# Fitting a minibinder to a bacterial DUF433 protein

The surface covered by this binder ran along the helices of a bacterial DUF433 domain-containing protein. At one end lay a short helical stretch with an accessible backbone, in the middle a long helix mixing hydrophobic and charged side chains, and at the other end a patch of leucines.

The target sequence was: MSTVAQSHIRLDENRVAWIDDTRVKVIEIAVDKIAHGCSPEEMHFQYPHLSLAQIHAALTYYYDHQDEFDAEIARQLQDVKNLRAASQGTPLHNRLRSLGLIK

The helical, 90-residue minibinder started as: SESYAEAMIRVFVEELEATDDPDDMAKEIINILLDLFEEAKEEENEKERKRLIKDIKKILKVLKRLMDKLGVGPTVRVAYNRLKAEVEKQ

Predicted complex (target, then binder):
Amino acid sequence: MSTVAQSHIRLDENRVAWIDDTRVKVIEIAVDKIAHGCSPEEMHFQYPHLSLAQIHAALTYYYDHQDEFDAEIARQLQDVKNLRAASQGTPLHNRLRSLGLIK
Amino acid sequence: SESYAEAMIRVFVEELEATDDPDDMAKEIINILLDLFEEAKEEENEKERKRLIKDIKKILKVLKRLMDKLGVGPTVRVAYNRLKAEVEKQ
């Protein structure tokens, strides 16, 4: 018995996972699934240049490496927060504080 | 009387509609929502934690519509999607 090779997922030099040569990263399919609950069929409507086979391959690869992808998504969000941490006291921040909506 | 989510939404709508820089304003809003999300995760009272998460989800839904209307850039959209994904895991 032999393992059937997965043919739709390609790793680049930085070990980022892509769907074939489509310029769509696996992580974007994963985020769409997590954030919006998109079905493979809904993803196909949003990415009409991807086949259903390619979308399912991306989801399979995500779930096979879920801990790594979930950690990377969380790390990317934390990078956004770190960049803004030095920007305290903006007019919006002050407005919300004065309204008692934030501390 | 105005709920917490409604008050936050009203302020964010007003600020996004008034700004000369929708990308920068949307980034600031996302950071505020991230701070709220962190507070919600630290909330010991389960009912209050779920209420905060529910409010954050309502605010995110409106923010998405505004960002689409204003045509914000890809950096903001990536940040939004990452926050939305983390909130939905709760």

Binding was never measured, and every structure and outcome here was a computed prediction. Each mutant was made from, and compared with, the parent sequence, meaning the best design up to that point. All substitutions were in the binder.

## The target's long helix and its neighbours

The first mutant combined K64H, R82I, E88N and K89L. Binder K64 had no stable contact, E88 rested on target A35, and K89 touched target I34 and formed a salt bridge with D70. Binder R82 paired with target E28, hydrogen-bonded to Q76 and lay across V31, I73 and L77. Swapped into the starting design, these substitutions boosted predicted binding, and the mutant became the parent sequence.

Binder I82 now sat against target Q76 and L77, and L89 against target I34 and D70. Binder N88 hydrogen-bonded to the backbone of target I34 and A35, while H64 grazed target H36. Compact nonpolar packing and backbone hydrogen bonds may have outweighed the lost salt bridges, although no single substitution could be credited.

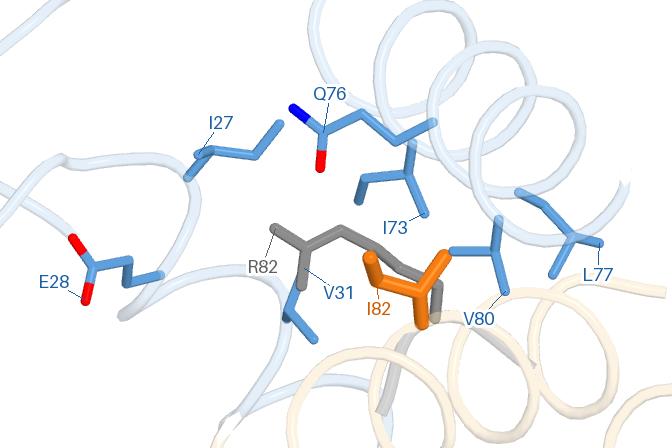
R82I near target E28, Q76 and L77, with the old side chain gray, the new one orange and target residues blue. Throughout, dashed lines are the polar contacts of just the one model drawn; only those that persist from model to model count as bonds in the text.

Next came N31F, where the binder's asparagine had leaned on target R84. According to the model, this probably enhanced recognition of the target, and it was carried forward. The phenylalanine also lay against R84, and elsewhere binder H64 and Y80 settled against target H36. An aromatic ring plausibly covered the arginine's long chain and flat charged group better than a small amide had.

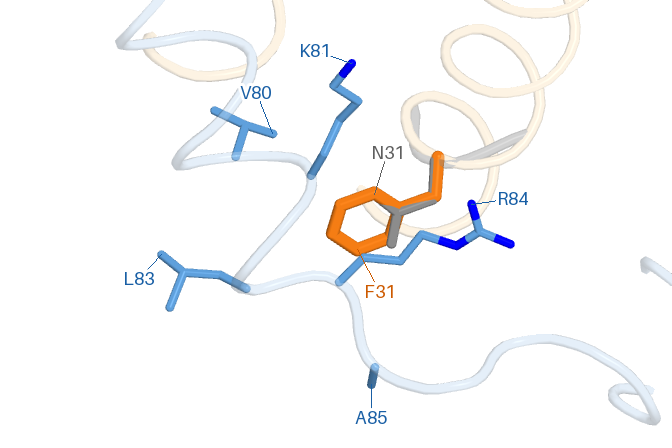
N31F beside target V80, L83 and R84.

H64N replaced the binder histidine that now touched target H36. Compared with the parent sequence, it was predicted to preserve affinity, and the parent stayed. The asparagine only brushed H36, which suggested that close packing there contributed little.

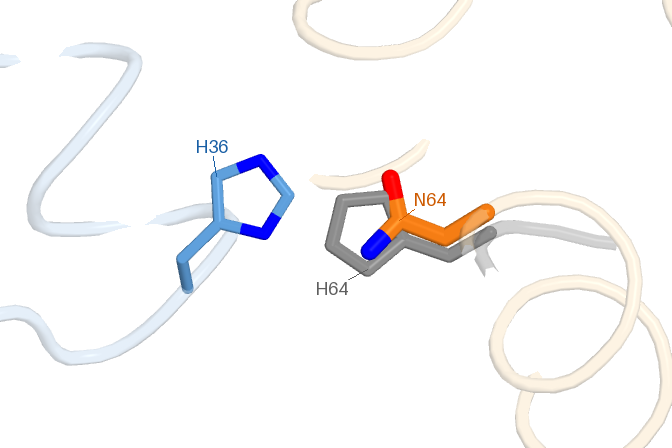
H64N beside target H36.

## Across the leucine patch and the helices

The next mutant carried Y4M, I32L, K84G and E86Q. Binder Y4 and K84 had packed against target L101 and A35, respectively, each hydrogen-bonding to its partner's backbone. Binder I32 touched target L92 and L96, and E86 lay along target I73, A74 and L77. In the parent sequence, these changes severely impaired predicted binding and were dropped.

Binder M4 and G84 lost the backbone bonds and nearly all contact. Binder L32 kept its leucine partners, and Q86 retained a bond to the backbone of target A74 but left I73. The lost anchors may have mattered, as may glycine's tendency to loosen a helix.

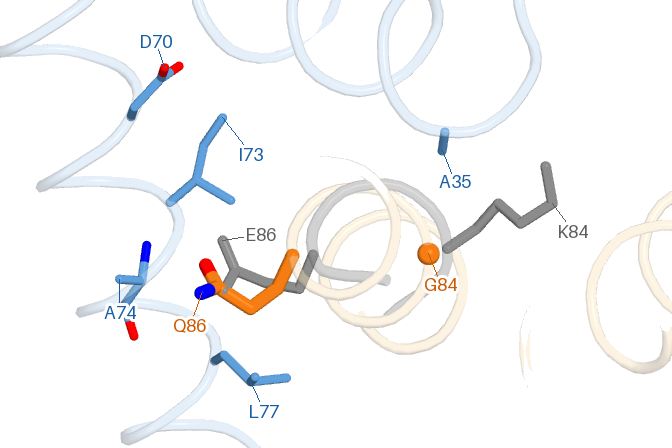
E86Q and K84G with target A35, I73, A74 and L77.

F31W and L34M were tried together, where binder F31 had covered target R84 and L34 had touched target L77 and K81. The model indicated that recognition probably suffered greatly, so the pair was set aside. Both new side chains kept those partners, and M34 even added target V80, so the local contacts did not explain the result. Losses elsewhere, including binder M8 against target L96, hinted at a disturbed overall fit.

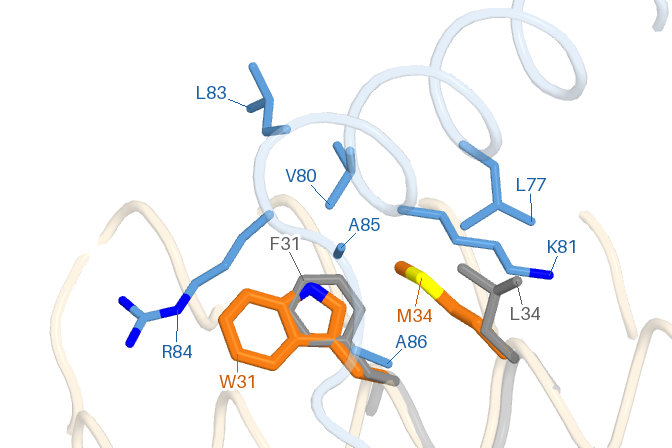
F31W and L34M against target L77, V80, K81 and R84.

Another mutant combined Y4I, A7W, D35Q and I82W. Binder Y4 and A7 had met target L101, D35 had formed a salt bridge with target R84, and I82 had touched target Q76 and L77. Relative to the parent sequence, predicted affinity fell sharply, and the mutant was discarded.

The binder shifted on the target. Its W7 reached target L99 as well as L101, but I4 lost the backbone bond, Q35 traded the salt bridge for a hydrogen bond to target H93, and W82 kept only target L77. The bulky tryptophans may have forced the shift, though their effect was not isolated.

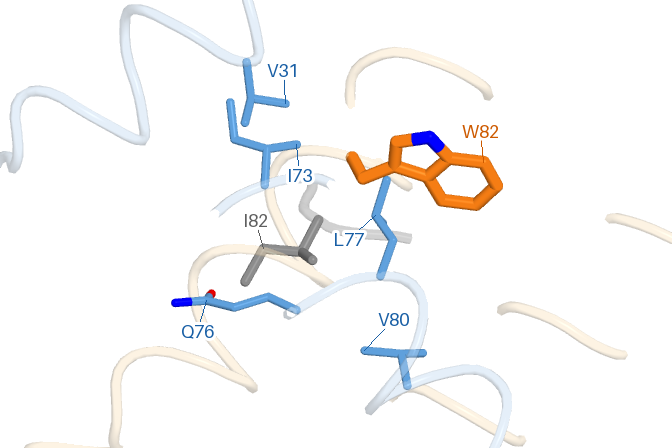
I82W among target I73, Q76, L77 and V80.

## Around target L77

F37I changed a binder phenylalanine that rested on target L77. On its own, this substitution impaired modelled binding and was not kept. Isoleucine made no lasting target contact, and binder E86 lost its hold on target I73 and the A74 backbone. Hydrophobicity alone was apparently insufficient, and the ring's reach and shape seemed to matter.

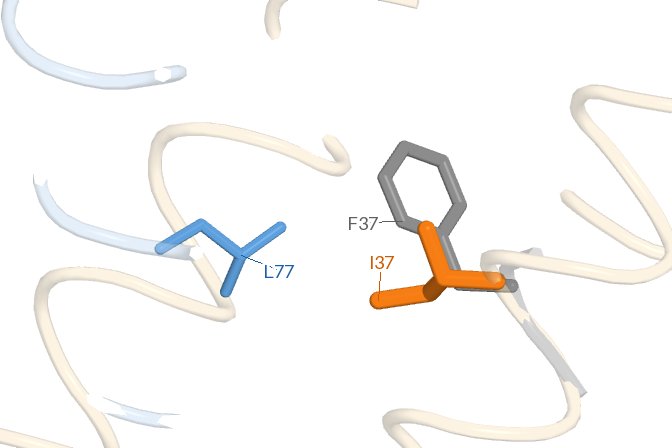
F37I beside target L77.

F37M with L83H altered two binder residues that both touched target L77. By the model's account, recognition was probably much poorer, and the parent sequence stood. Neither new side chain held a steady contact with the target. The likely cost was the loss of nonpolar cover around L77, which neither a flexible methionine nor a more polar histidine supplied.

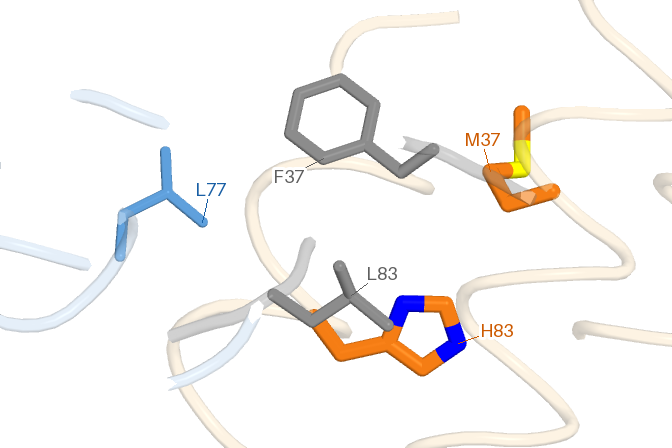
L83H and F37M around target L77.

## Charged edges and nearby packing

E14R, E38L, I82M and E86M came next. Binder E14 and E38 had formed salt bridges with target R95 and K81, respectively, while binder I82 and E86 lay on the long helix around target L77. Against the parent sequence, the mutant was predicted to reduce affinity and was rejected.

Binder R14 now placed a positive charge beside target R95, and L38 merely skimmed target Q78. Both methionines packed against the helix, but M86 lacked the bond to the backbone of target A74. Poorer charge pairing was a reasonable explanation, especially as binder D35 also lost its salt bridge to target R84.

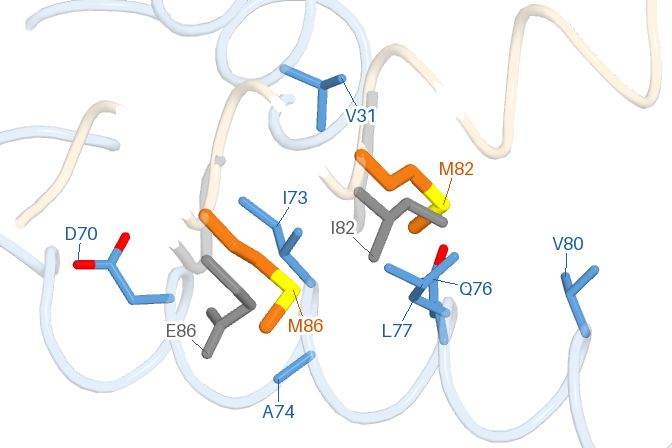
E86M and I82M along target I73, A74, Q76 and L77.

E14R then appeared with E15A, N81H and E86I. Binder E14 and E15 had both paired with target R95, N81 had hydrogen-bonded to target H36, and E86 to the backbone of target A74. Introduced together, they greatly weakened predicted binding and were abandoned. The model could not place this binder reliably, so no new contacts could be read. Removing polar partners at both ends of the interface may have been too much.

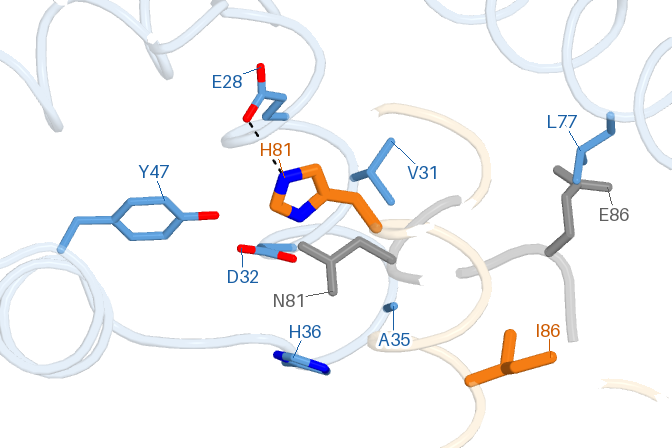
N81H and E86I with target V31, A35, H36 and L77.

The following mutant carried M8K, E38V, L83F and L89Q. Binder M8 had nestled against target L96 and L101, E38 had paired with target K81, L83 had touched target L77, and L89 had met target I34 and D70. In the model, recognition was probably badly impaired, and the parent sequence was retained. Again no trustworthy arrangement emerged. A charged lysine facing leucines was one possible cause, but the substitutions could not be separated.

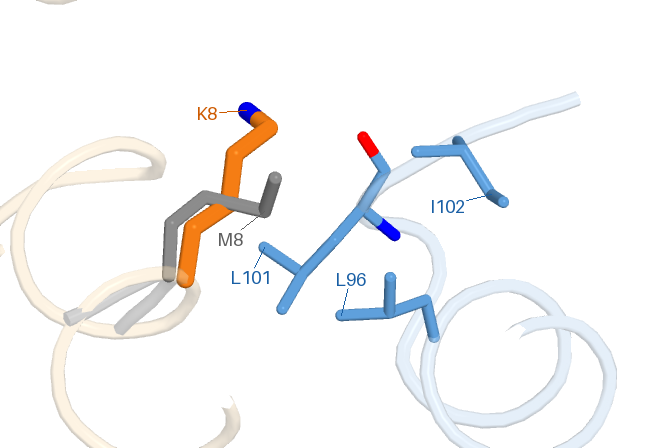
M8K, laid onto the earlier design's pose, near target L96, L101 and I102.

## Target L92, V80 and H36

F12I was paired with A79N. Binder F12 had lain on target L92 and L96, while A79 scarcely reached target V80. Compared with the parent sequence, the pair was predicted to enhance affinity, and this mutant became the new parent.

Binder I12 made no persistent target contact, but N79 packed against target V80, as did binder F31 and L34, and binder M25 met target L92. The smaller residue at 12 may have let the helices settle differently, or the longer one at 79 may have filled a gap.

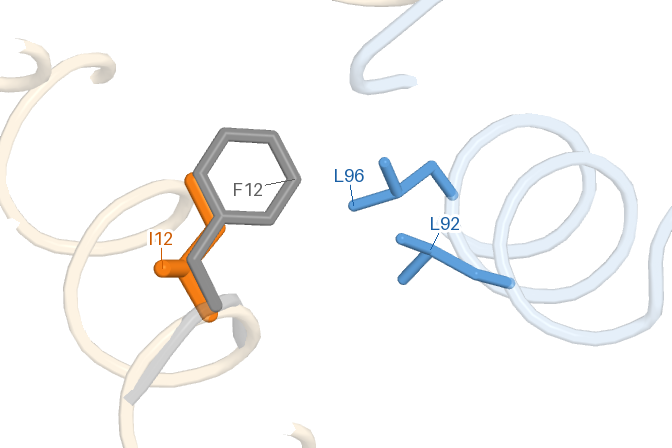
F12I beside target L92 and L96.

N81S shortened the binder asparagine that hydrogen-bonded to target H36. Placed in the new parent sequence, this single change severely impaired predicted binding and was dropped. Serine touched target V31 but made no bond to H36. Binder H64 also left H36, and K84 lost its bond to the backbone of target A35. Asparagine probably had the length and geometry to hold this whole corner in place.

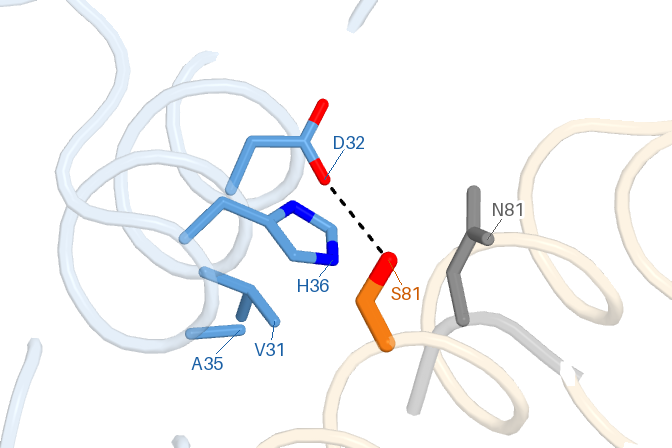
N81S near target V31, D32, A35 and H36.

## The rims of the interface

V13T and E15A followed. Binder V13 had no regular target partner, whereas E15 touched target L92 and formed a salt bridge with R95. The model suggested that recognition probably remained intact, and the parent sequence stayed. Binder T13 still had no steady contact, and A15 kept target L92 without the salt bridge. That bridge seemed dispensable, perhaps because binder E14 still paired with R95. The bridge from binder E38 to target K81 also disappeared.

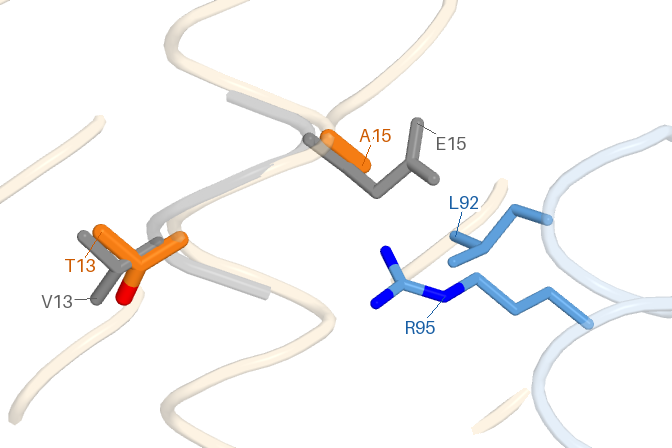
E15A and V13T near target L92 and R95.

E28D shortened a binder glutamate that touched and hydrogen-bonded to target T90. Affinity was predicted to stay near that of the parent sequence, which was kept. Aspartate still touched T90 without the hydrogen bond, so that bond to a target loop was probably worth little.

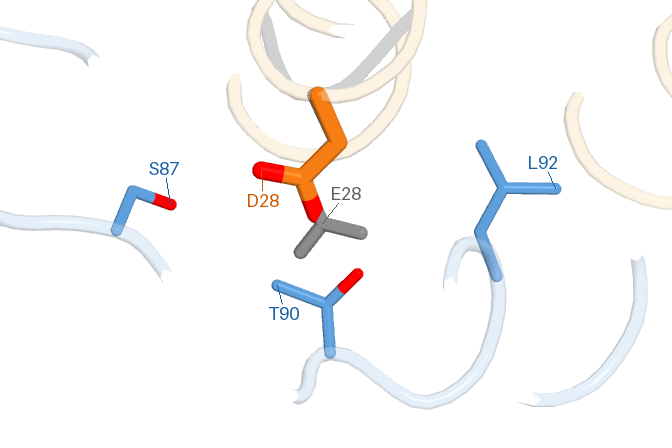
E28D beside target S87, T90 and L92.

E28D was also combined with K84F. Binder E28 had bonded to target T90, and K84 had rested on target A35 and bonded to its backbone. Swapped into the parent sequence, the pair left predicted binding about the same and was not adopted. Both new residues kept the packing and lost the hydrogen bonds. The bond from position 84 thus looked optional, making its loss alone an unlikely explanation for the earlier K84G and N81S mutants.

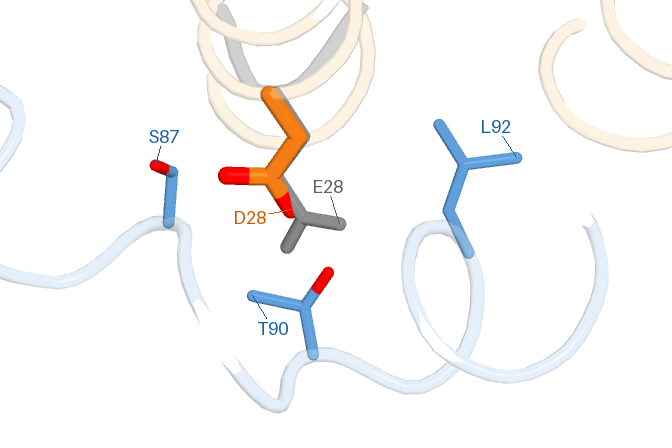
E28D from the double mutant, with target S87, T90 and L92.

## The whole interface

The best design came from the F12I and A79N mutant, which also carried N31F, K64H, R82I, E88N and K89L. It was predicted to be far better than the start, with a confidently modelled interface.

Its sequence was: SESYAEAMIRVIVEELEATDDPDDMAKEIIFILLDLFEEAKEEENEKERKRLIKDIKKILKVLHRLMDKLGVGPTVRVNYNILKAEVNLQ

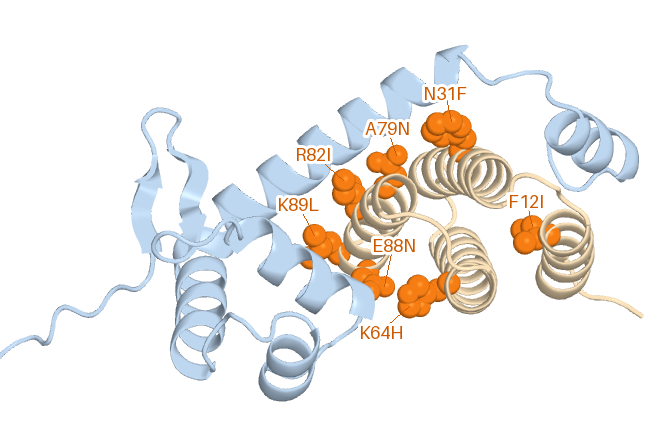
The final complex, with the target pale blue, the binder pale orange and side chains that differed from the start as orange spheres.

Along the long helix, the predictions favored nonpolar cover: binder L34, F37, I82 and L83 around target L77, and F31 over target V80 and R84. The two phenylalanines had the clearest individual support. On the leucine patch, the favored design placed binder Y4, M8, V11, M25 and I32 against target L92, L96 and L101.

Among polar contacts, the predictions most clearly favored asparagine at binder position 81, bonded to target H36. Backbone bonds from binder Y4, E86 and N88, and acidic residues at 14 and 35 facing target R95 and R84, had support only from combined substitutions. Binder positions 15, 28, 64 and 84 each tolerated a replacement.

The predictions argued against shortening N81 to serine or uncovering target L77. More tentatively, they disfavored tryptophan at binder positions 31 and 82, glycine at 84, and positive charge facing target R95 or the leucine patch.